# Changing an antibody against a helix-turn-helix regulator

The surface this antibody covers is a helical face rich in arginine and lysine, together with the loop that follows it. It belongs to a helix-turn-helix transcriptional regulator from unclassified Chloroflexota, and the sequence may represent just one domain of that protein.

Target: MVRTDDARLEQRVQHRGMDEVPVPSSRKREVLELVAAGYATKQIAARLGISTAAVDKHLRQLFRRYGVPNRAALVGAAYRRAHIA

Starting antibody Fv: VH: QVQLKESGPGLVAPSQSLSITCTVSGLSLTSFNVNWVRQPPGKGLEWLGMIWANGSTSYNSTLKSRLSISKDNSKSQIFLKMNSLQTIDDARYYCVREDLKREPESYWGQGTLVTVSA VL: QAVVTQESALTTSPGETVTLTCRSSTGASIKDYDVNWVQEKPDHLFTGLIGADNNRVPGVPARFSGSLIGDKAALTITGAQTEDEAIYFCALFYSDSWVFGGGTKLTVL

Here is the predicted structure of the unmutated complex.
Amino acid sequence: MVRTDDARLEQRVQHRGMDEVPVPSSRKREVLELVAAGYATKQIAARLGISTAAVDKHLRQLFRRYGVPNRAALVGAAYRRAHIA
Amino acid sequence: QVQLKESGPGLVAPSQSLSITCTVSGLSLTSFNVNWVRQPPGKGLEWLGMIWANGSTSYNSTLKSRLSISKDNSKSQIFLKMNSLQTIDDARYYCVREDLKREPESYWGQGTLVTVSA
Amino acid sequence: QAVVTQESALTTSPGETVTLTCRSSTGASIKDYDVNWVQEKPDHLFTGLIGADNNRVPGVPARFSGSLIGDKAALTITGAQTEDEAIYFCALFYSDSWVFGGGTKLTVL
Repeated sequence: MVRTDDARLEQRVQHRGMDEVPVPSSRKREVLELVAAGYATKQIAARLGISTAAVDKHLRQLFRRYGVPNRAALVGAAYRRAHIA
Repeated sequence: QVQLKESGPGLVAPSQSLSITCTVSGLSLTSFNVNWVRQPPGKGLEWLGMIWANGSTSYNSTLKSRLSISKDNSKSQIFLKMNSLQTIDDARYYCVREDLKREPESYWGQGTLVTVSA
Repeated sequence: QAVVTQESALTTSPGETVTLTCRSSTGASIKDYDVNWVQEKPDHLFTGLIGADNNRVPGVPARFSGSLIGDKAALTITGAQTEDEAIYFCALFYSDSWVFGGGTKLTVL
């Protein structure tokens, strides 16, 4: 029998502690969660009541913070750090 | 304290390749992004490219065909290779790290002088 | 790519407040870039001053601050000191690339 749930949790905890990347601020966290949910930039902008340029700026800052160059890599890095569910 | 040290050849013949090593002490290379920047004598700064913490690369579009950036996480080293050097490539070359803290901040190495001479 | 424009030179005196500016060639959207400020002192000593969202790099004196003024990014030195004589570069990050301004030579007399 495979203990996948326990091993996955232990890996998430280890991964989170090793990188010490802080959880993003409230607005950047909202952008990150909507990206993870598959929303396009225009949809995120409309939902948050901000411009598409503002969303793009938050994304660029998230890319730099997570050390990744694109949206797909961002979602993966945030999941590995348990910053999103 | 984290430090960056560039090591390069000093002199390079025209049309040859440049290889520069940036050695980072004190931190894992998976924890920050590294940029390469150069300054020709008496001139301003030019961004060459970067290697992201995850190993992906981004390059200055005007130089991309001549550049390669890579790293060895186990040795804490980042490498810049530039092909087909000419005298216009005379410059001091810098590695610059960005910490992946709440808001990224830059830290500069001392730079290494590269002269292209016949 | 955008061309980043800075004053070529400015002169101030000790104790004065001086503001250096940084504008993209489009003139329209400096607020849409991540803006960093870097100081160059002799000989080729580069120090990061201001990072993303105008955060001061740890160890940088409080007299240095970053801001947006109209369509420009600004570096303000409140109470300039003789040691602040240096060249100041702004750098704009957009998408996956940096572009540097030409640098401002600040003279403190």

Heavy-chain residues carry the prefix H:, light-chain residues carry L:, and residues without a prefix are the target's. Numbering is sequential along each chain. All structures and outcomes come from comparing predicted interfaces, and none is measured. Each candidate is built on the current lead, initially the starting antibody, and compared with it.

## H:Ala53Thr + H:Glu98Asp

H:Ala53 rests against Gly67, joined to it by a hydrogen bond between backbones, while H:Glu98 forms a salt bridge with Arg64.

The model finds this candidate less likely to bind, and the lead stands. No reliable pose emerges, so any explanation is tentative. Branched threonine may crowd the close backbone approach, or aspartate, one carbon shorter than glutamate, may fall short of Arg64.

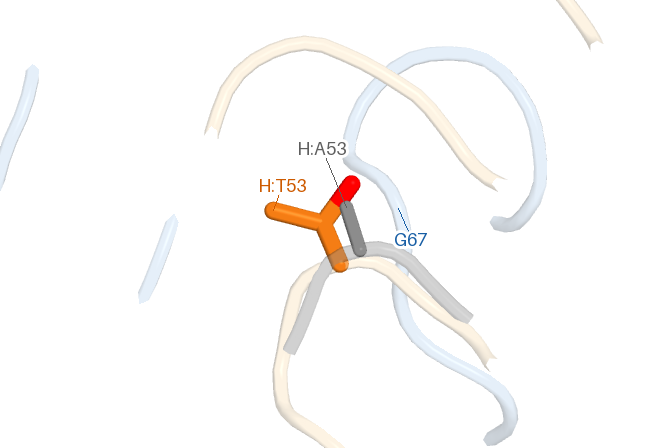
H:Ala53Thr beside Gly67, with the old side chain gray, the new one orange and target residues blue. These views use one predicted model apiece and draw its polar contacts as dashes; some don't hold up in repeat predictions, and the text doesn't count them.

## H:Ala53Thr + L:Asp32Gln

The same threonine beside Gly67 now accompanies a change at L:Asp32, which makes a backbone hydrogen bond to Arg60.

Binding is predicted to be less likely, and the placement is uncertain. Glutamine keeps the backbone but removes a negative charge near a basic surface. Both threonine candidates fare poorly, which casts suspicion on that shared change without isolating it.

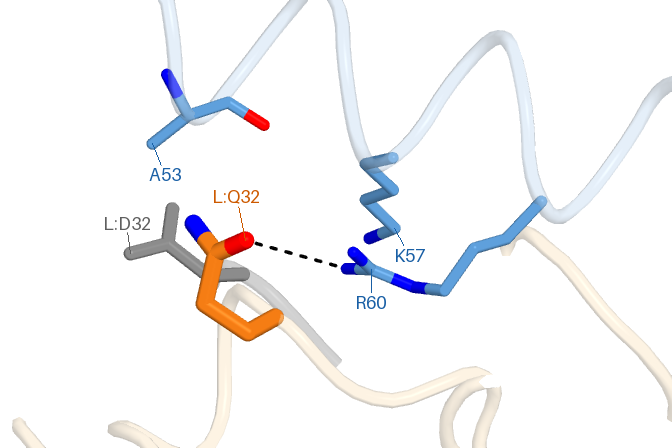
L:Asp32Gln with the target's Ala53, Lys57 and Arg60.

## H:Asn33Asp + L:Asp34Thr

H:Asn33 hydrogen-bonds to the backbone of Arg64. L:Asp34 pairs with that arginine's charge and also lies against Gln61, sharing a hydrogen bond with it.

This pair lowers the modelled chance of binding and gives no dependable structure. Threonine cannot make a salt bridge, and aspartate lacks asparagine's hydrogen-bond donor. Moving an acid elsewhere around Arg64 may therefore be a poor substitute for the original arrangement.

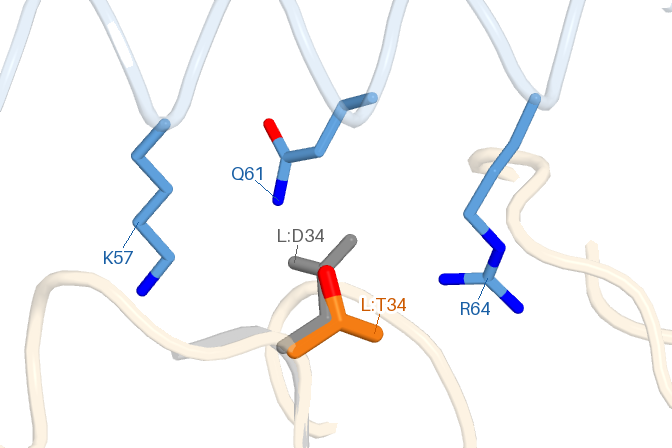
L:Asp34Thr, overlaid on the lead's pose, with Lys57, Gln61 and Arg64.

## H:Asn33Ser + H:Asn54Val + H:Glu103Gln

H:Asn33 bonds to the Arg64 backbone, and H:Asn54 meets Val68 while its backbone bonds to that of Gly67. H:Glu103 makes salt bridges with both Lys28 and Arg65.

By the model, the candidate is less likely to bind, and its contacts cannot be trusted. Neutral glutamine gives up the charge pairing, an obvious possible cost. Serine's shorter reach or valine's different backbone preferences could also contribute.

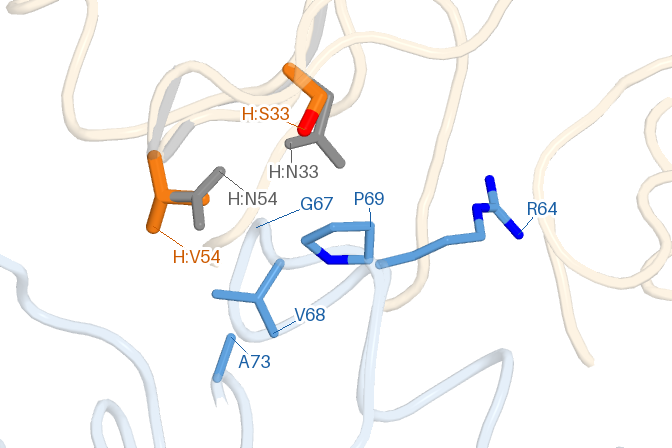
H:Asn54Val and H:Asn33Ser, overlaid on the lead's pose, near Arg64, Gly67, Val68 and Pro69.

## H:Ser56Tyr + H:Leu100Met

H:Ser56, in CDR-H2, sits against Pro69. H:Leu100, in CDR-H3, lies on Arg65 and Gly67.

The prediction turns less favorable to binding, with no settled pose. Tyrosine can stack on proline, but it needs far more room than serine, and flexible methionine may fit less snugly than leucine. Either could be responsible.

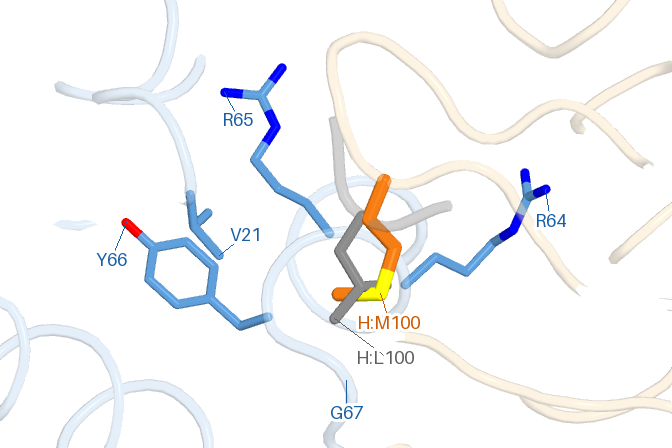
H:Leu100Met, overlaid on the lead's pose, among Val21, Arg65, Tyr66 and Gly67.

## H:Asn33Pro + H:Leu100Lys + L:Ser95Asn

These changes replace H:Asn33, the partner of the Arg64 backbone; H:Leu100, which covers Arg65 and Gly67; and L:Ser95, which only grazes Arg60.

The model rates binding as less likely and cannot place the antibody with confidence. Proline has no hydrogen-bond donor and restricts the backbone. Lysine brings positive charge toward Arg65, where repulsion is plausible.

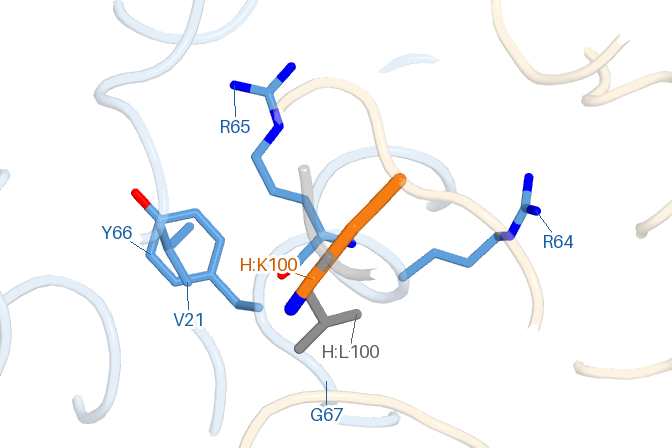
H:Leu100Lys, overlaid on the lead's pose, near Val21, Arg64, Arg65 and Gly67.

## H:Trp52Leu + L:Ser95Glu

H:Trp52 spreads over Phe63, Arg64, Gly67, Val68 and Pro69, spanning the junction of helix and loop. L:Ser95 is at the fringe, by Arg60.

Here the computed likelihood of binding falls, and the pose is unresolved. Leucine is hydrophobic but offers no broad, flat face to cover that junction. Any attraction between the new glutamate and Arg60 apparently fails to compensate.

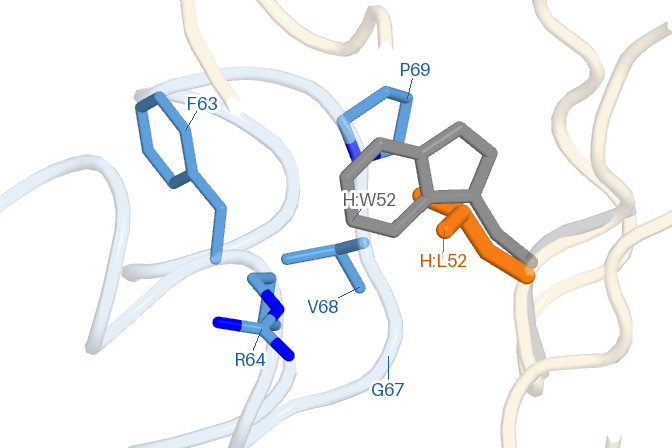
H:Trp52Leu, overlaid on the lead's pose, with Phe63, Arg64, Gly67, Val68 and Pro69.

## H:Ser56Asn + H:Pro104Tyr + L:Asp53Glu

H:Ser56 contacts Pro69, and H:Pro104 leans on Arg64. L:Asp53 makes a salt bridge with Lys28 and a hydrogen bond with Gln61.

The result is a candidate less likely to bind, by the model, and without a credible pose. All three side chains grow, so crowding is a reasonable guess. Glutamate retains the charge but may misplace it between two partners.

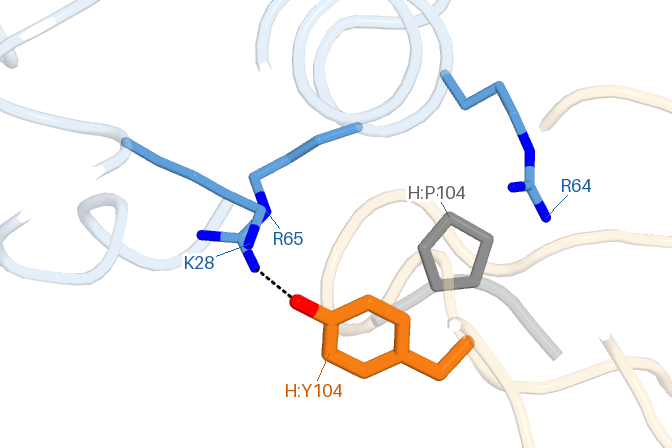
H:Pro104Tyr with Lys28, Arg64 and Arg65.

## H:Trp52Phe + H:Leu100Val + L:Phe93Tyr

H:Trp52 covers the helix-loop junction, H:Leu100 meets Arg65 and Gly67, and L:Phe93 lies against Arg60 and Arg64.

The model judges this candidate about as likely to bind as the current lead, which stays. Each change preserves aromatic or aliphatic character, perhaps explaining the tolerance. The pose is uncertain, however, and a gain at one position could hide a loss at another.

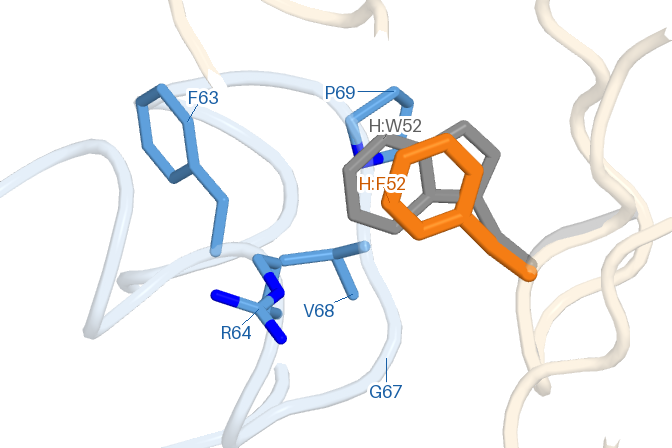
H:Trp52Phe with Phe63, Arg64, Gly67, Val68 and Pro69.

## H:Trp52Ala + L:Tyr94Glu

Two aromatic side chains are replaced: H:Trp52, over the patch from Phe63 to Pro69, and L:Tyr94, against Arg60.

Predicted binding becomes less likely, and no clear docking results. Alanine removes nearly all the surface that tryptophan supplies. Taken with the leucine and phenylalanine candidates, this suggests a preference for a ring at H:52, although each also carries other changes.

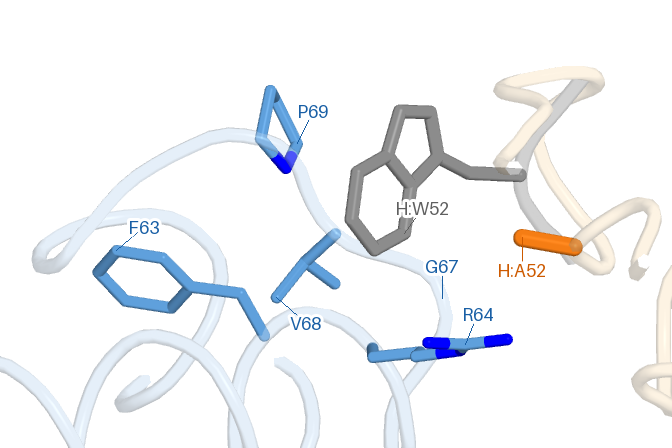
H:Trp52Ala with Phe63, Arg64, Gly67, Val68 and Pro69.

## H:Thr30Ser + H:Glu98Ile

H:Thr30 makes only glancing contact with Asp19, whereas H:Glu98 is paired with Arg64.

This candidate is less likely to bind in the model, which offers no firm pose. Isoleucine cannot balance arginine's charge, making it the likelier cause. Together with the aspartate candidate, it hints that both charge and reach matter at H:98.

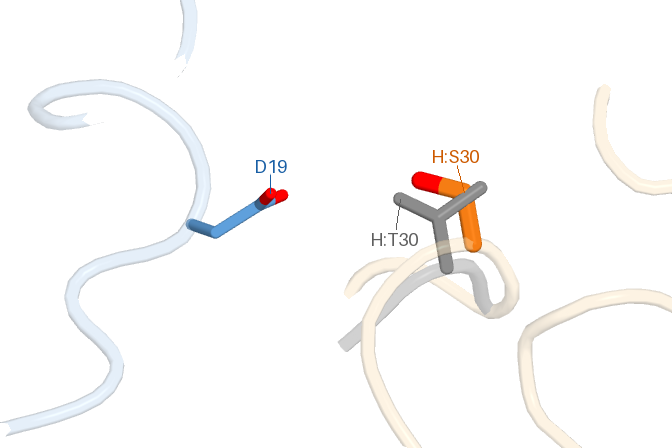
H:Thr30Ser, overlaid on the lead's pose, beside Asp19.

## L:Tyr33Asp + L:Asp53Asn

L:Tyr33 brushes Lys57 and Arg60. L:Asp53 engages Lys28 through charge and Gln61 through a hydrogen bond.

The modelled prospect of binding declines, so the starting antibody remains the lead. With the pose in doubt, we can only infer that losing the Lys28 salt bridge, or the tyrosine ring, outweighs the addition of an acid elsewhere.

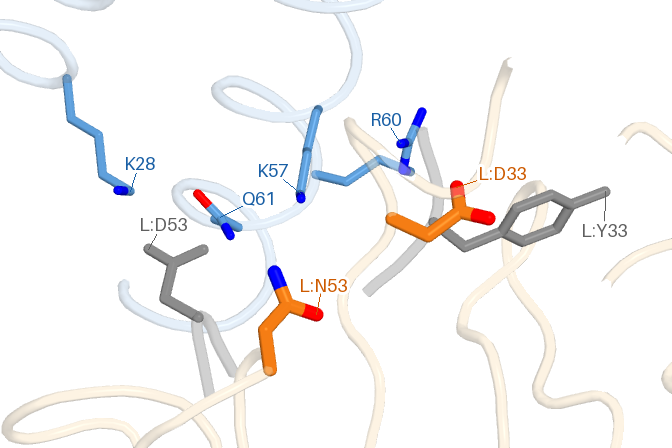
L:Tyr33Asp and L:Asp53Asn, overlaid on the lead's pose, with Lys28, Lys57, Arg60 and Gln61.

## L:Tyr94Phe + L:Ser95Gly

In CDR-L3, L:Tyr94 rests on Arg60 and its neighbor L:Ser95 just reaches the same residue.

The model finds this candidate more likely to bind, and it becomes the current lead with both changes. L:Phe94 has no consistent target contact here, and L:Gly95 still only skims Arg60, so the contacts do not explain the gain. Glycine may let the loop adopt a more comfortable shape.

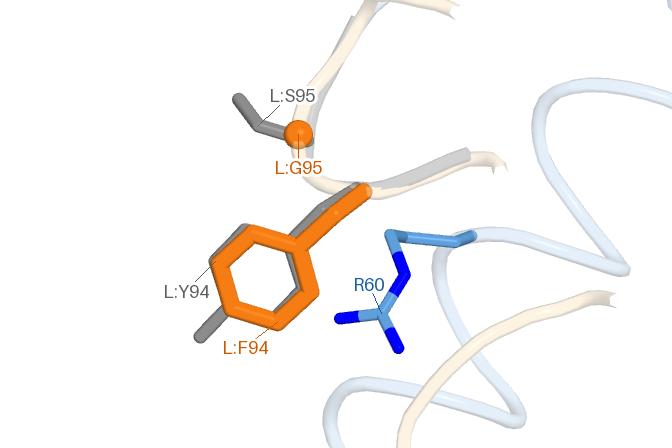
L:Tyr94Phe and L:Ser95Gly beside Arg60.

## L:Asn36Met + L:Phe93Glu

L:Asn36 has marginal contact with Arg64, while the ring of L:Phe93 meets both Arg60 and Arg64.

The predicted chance of binding is essentially unchanged, and neither change is kept. L:Glu93 lies against Arg64 and forms a salt bridge with it, but no longer covers Arg60. L:Met36 makes no lasting target contact. Elsewhere, H:Met50 comes against Arg64, while L:Asp34 loses its salt bridge to that residue. The new acid seems to displace an existing partner, which would explain the lack of a net gain.

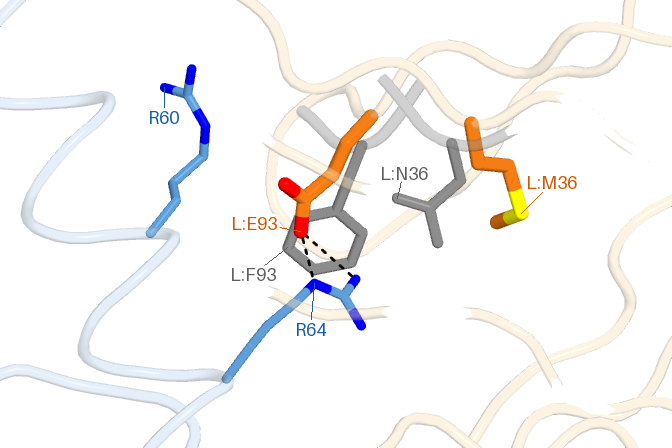
L:Phe93Glu and L:Asn36Met with Arg60 and Arg64.

## H:Lys101Gly + H:Glu103Asp + L:Phe93Tyr

H:Lys101 scarcely reaches Pro22, H:Glu103 pairs with Lys28 and Arg65, and L:Phe93 sits against Arg60 and Arg64.

By the model, this candidate is far more likely to bind, and all three changes pass into the new lead. H:Gly101 forms a hydrogen bond with Arg65, backbone to backbone, and H:Leu100 gains contact with Tyr66. H:Asp103 keeps the salt bridge to Arg65 but loses the one to Lys28, while L:Tyr93 retains both arginine contacts. Replacing lysine with glycine may ease repulsion and let CDR-H3 settle against the helix, though no candidate tests that change alone.

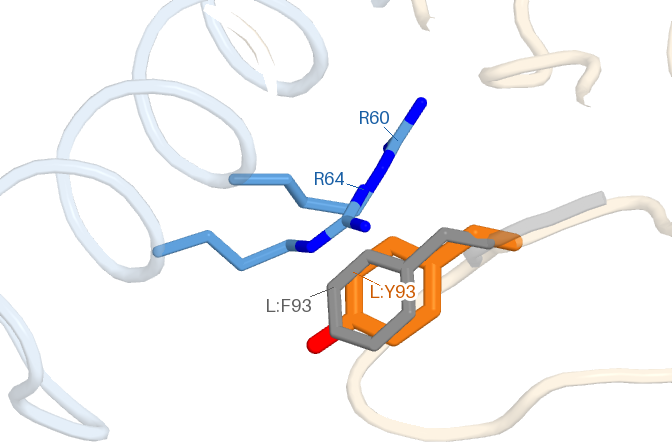
L:Phe93Tyr with Arg60 and Arg64.

## H:Asp103Glu + H:Pro104Gly

H:Asp103 has a salt bridge with Arg65, and the adjacent H:Pro104 presses on Arg64.

Binding is more likely again in the prediction, and both changes are carried forward. The restored H:Glu103 bridges Lys28 and Arg65 and also lies along Arg64 and Arg65, while H:Gly104 has only slight contact with Arg64. Glutamate's extra length probably recovers Lys28, and removing the proline ring may give it room to nestle in. The two contributions cannot be separated.

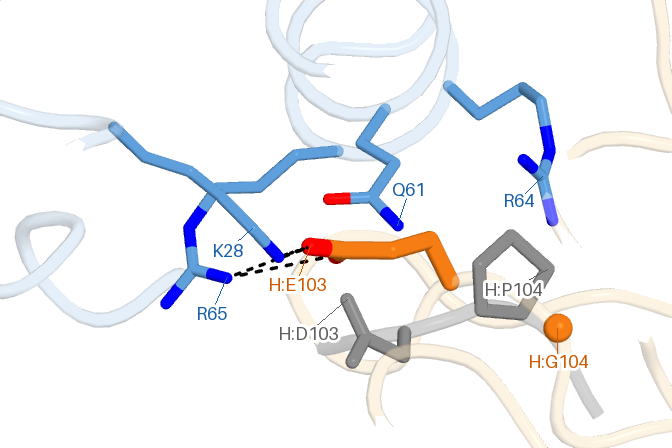
H:Asp103Glu and H:Pro104Gly with Lys28, Gln61, Arg64 and Arg65.

## The resulting antibody and what the target favors

The best design overall is this last lead: VH: QVQLKESGPGLVAPSQSLSITCTVSGLSLTSFNVNWVRQPPGKGLEWLGMIWANGSTSYNSTLKSRLSISKDNSKSQIFLKMNSLQTIDDARYYCVREDLGREGESYWGQGTLVTVSA VL: QAVVTQESALTTSPGETVTLTCRSSTGASIKDYDVNWVQEKPDHLFTGLIGADNNRVPGVPARFSGSLIGDKAALTITGAQTEDEAIYFCALYFGDSWVFGGGTKLTVL

It differs from the start by H:Lys101Gly + H:Pro104Gly + L:Phe93Tyr + L:Tyr94Phe + L:Ser95Gly. The model considers it far more likely to bind than the starting antibody and is confident about its interface. In this complex L:Phe94 does rest on Arg60, and H:Leu100 also reaches Val21.

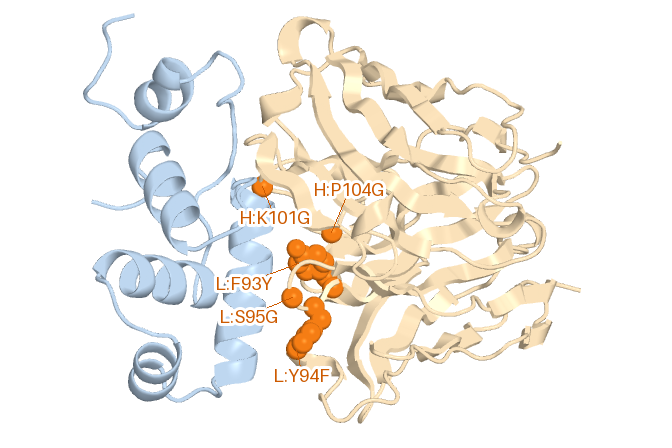
The whole final complex, with the target pale blue, the antibody pale orange and side chains that differ from the start as orange spheres.

The predictions favor well-placed acids against the basic helices: H:Glu98 and L:Asp34 at Arg64, H:Glu103 between Lys28 and Arg65, and L:Asp53 at Lys28 and Gln61. Aromatic and hydrophobic side chains complete the fit, with H:Trp52 across the helix-loop junction, H:Leu100 by Arg65 and Tyr66, and L:Tyr93, L:Phe94 and L:Trp98 against Arg60 or Arg64.

They also favor close backbone pairing, through H:Ala53 and H:Asn54 at Gly67 and H:Gly101 at Arg65, with the H:Asn33 side chain bonding to the Arg64 backbone. Glycines at H:101, H:104 and L:95 accompany the gains, perhaps by letting the loops adjust.

Because changes always come in groups, the cautions are inferences. The predictions argue against neutralizing the paired acids, putting a small or aliphatic residue at H:52, enlarging H:53 or H:56, and bringing lysine close to Arg65. An extra acid at Arg64 offers no predicted benefit when it merely takes another's place.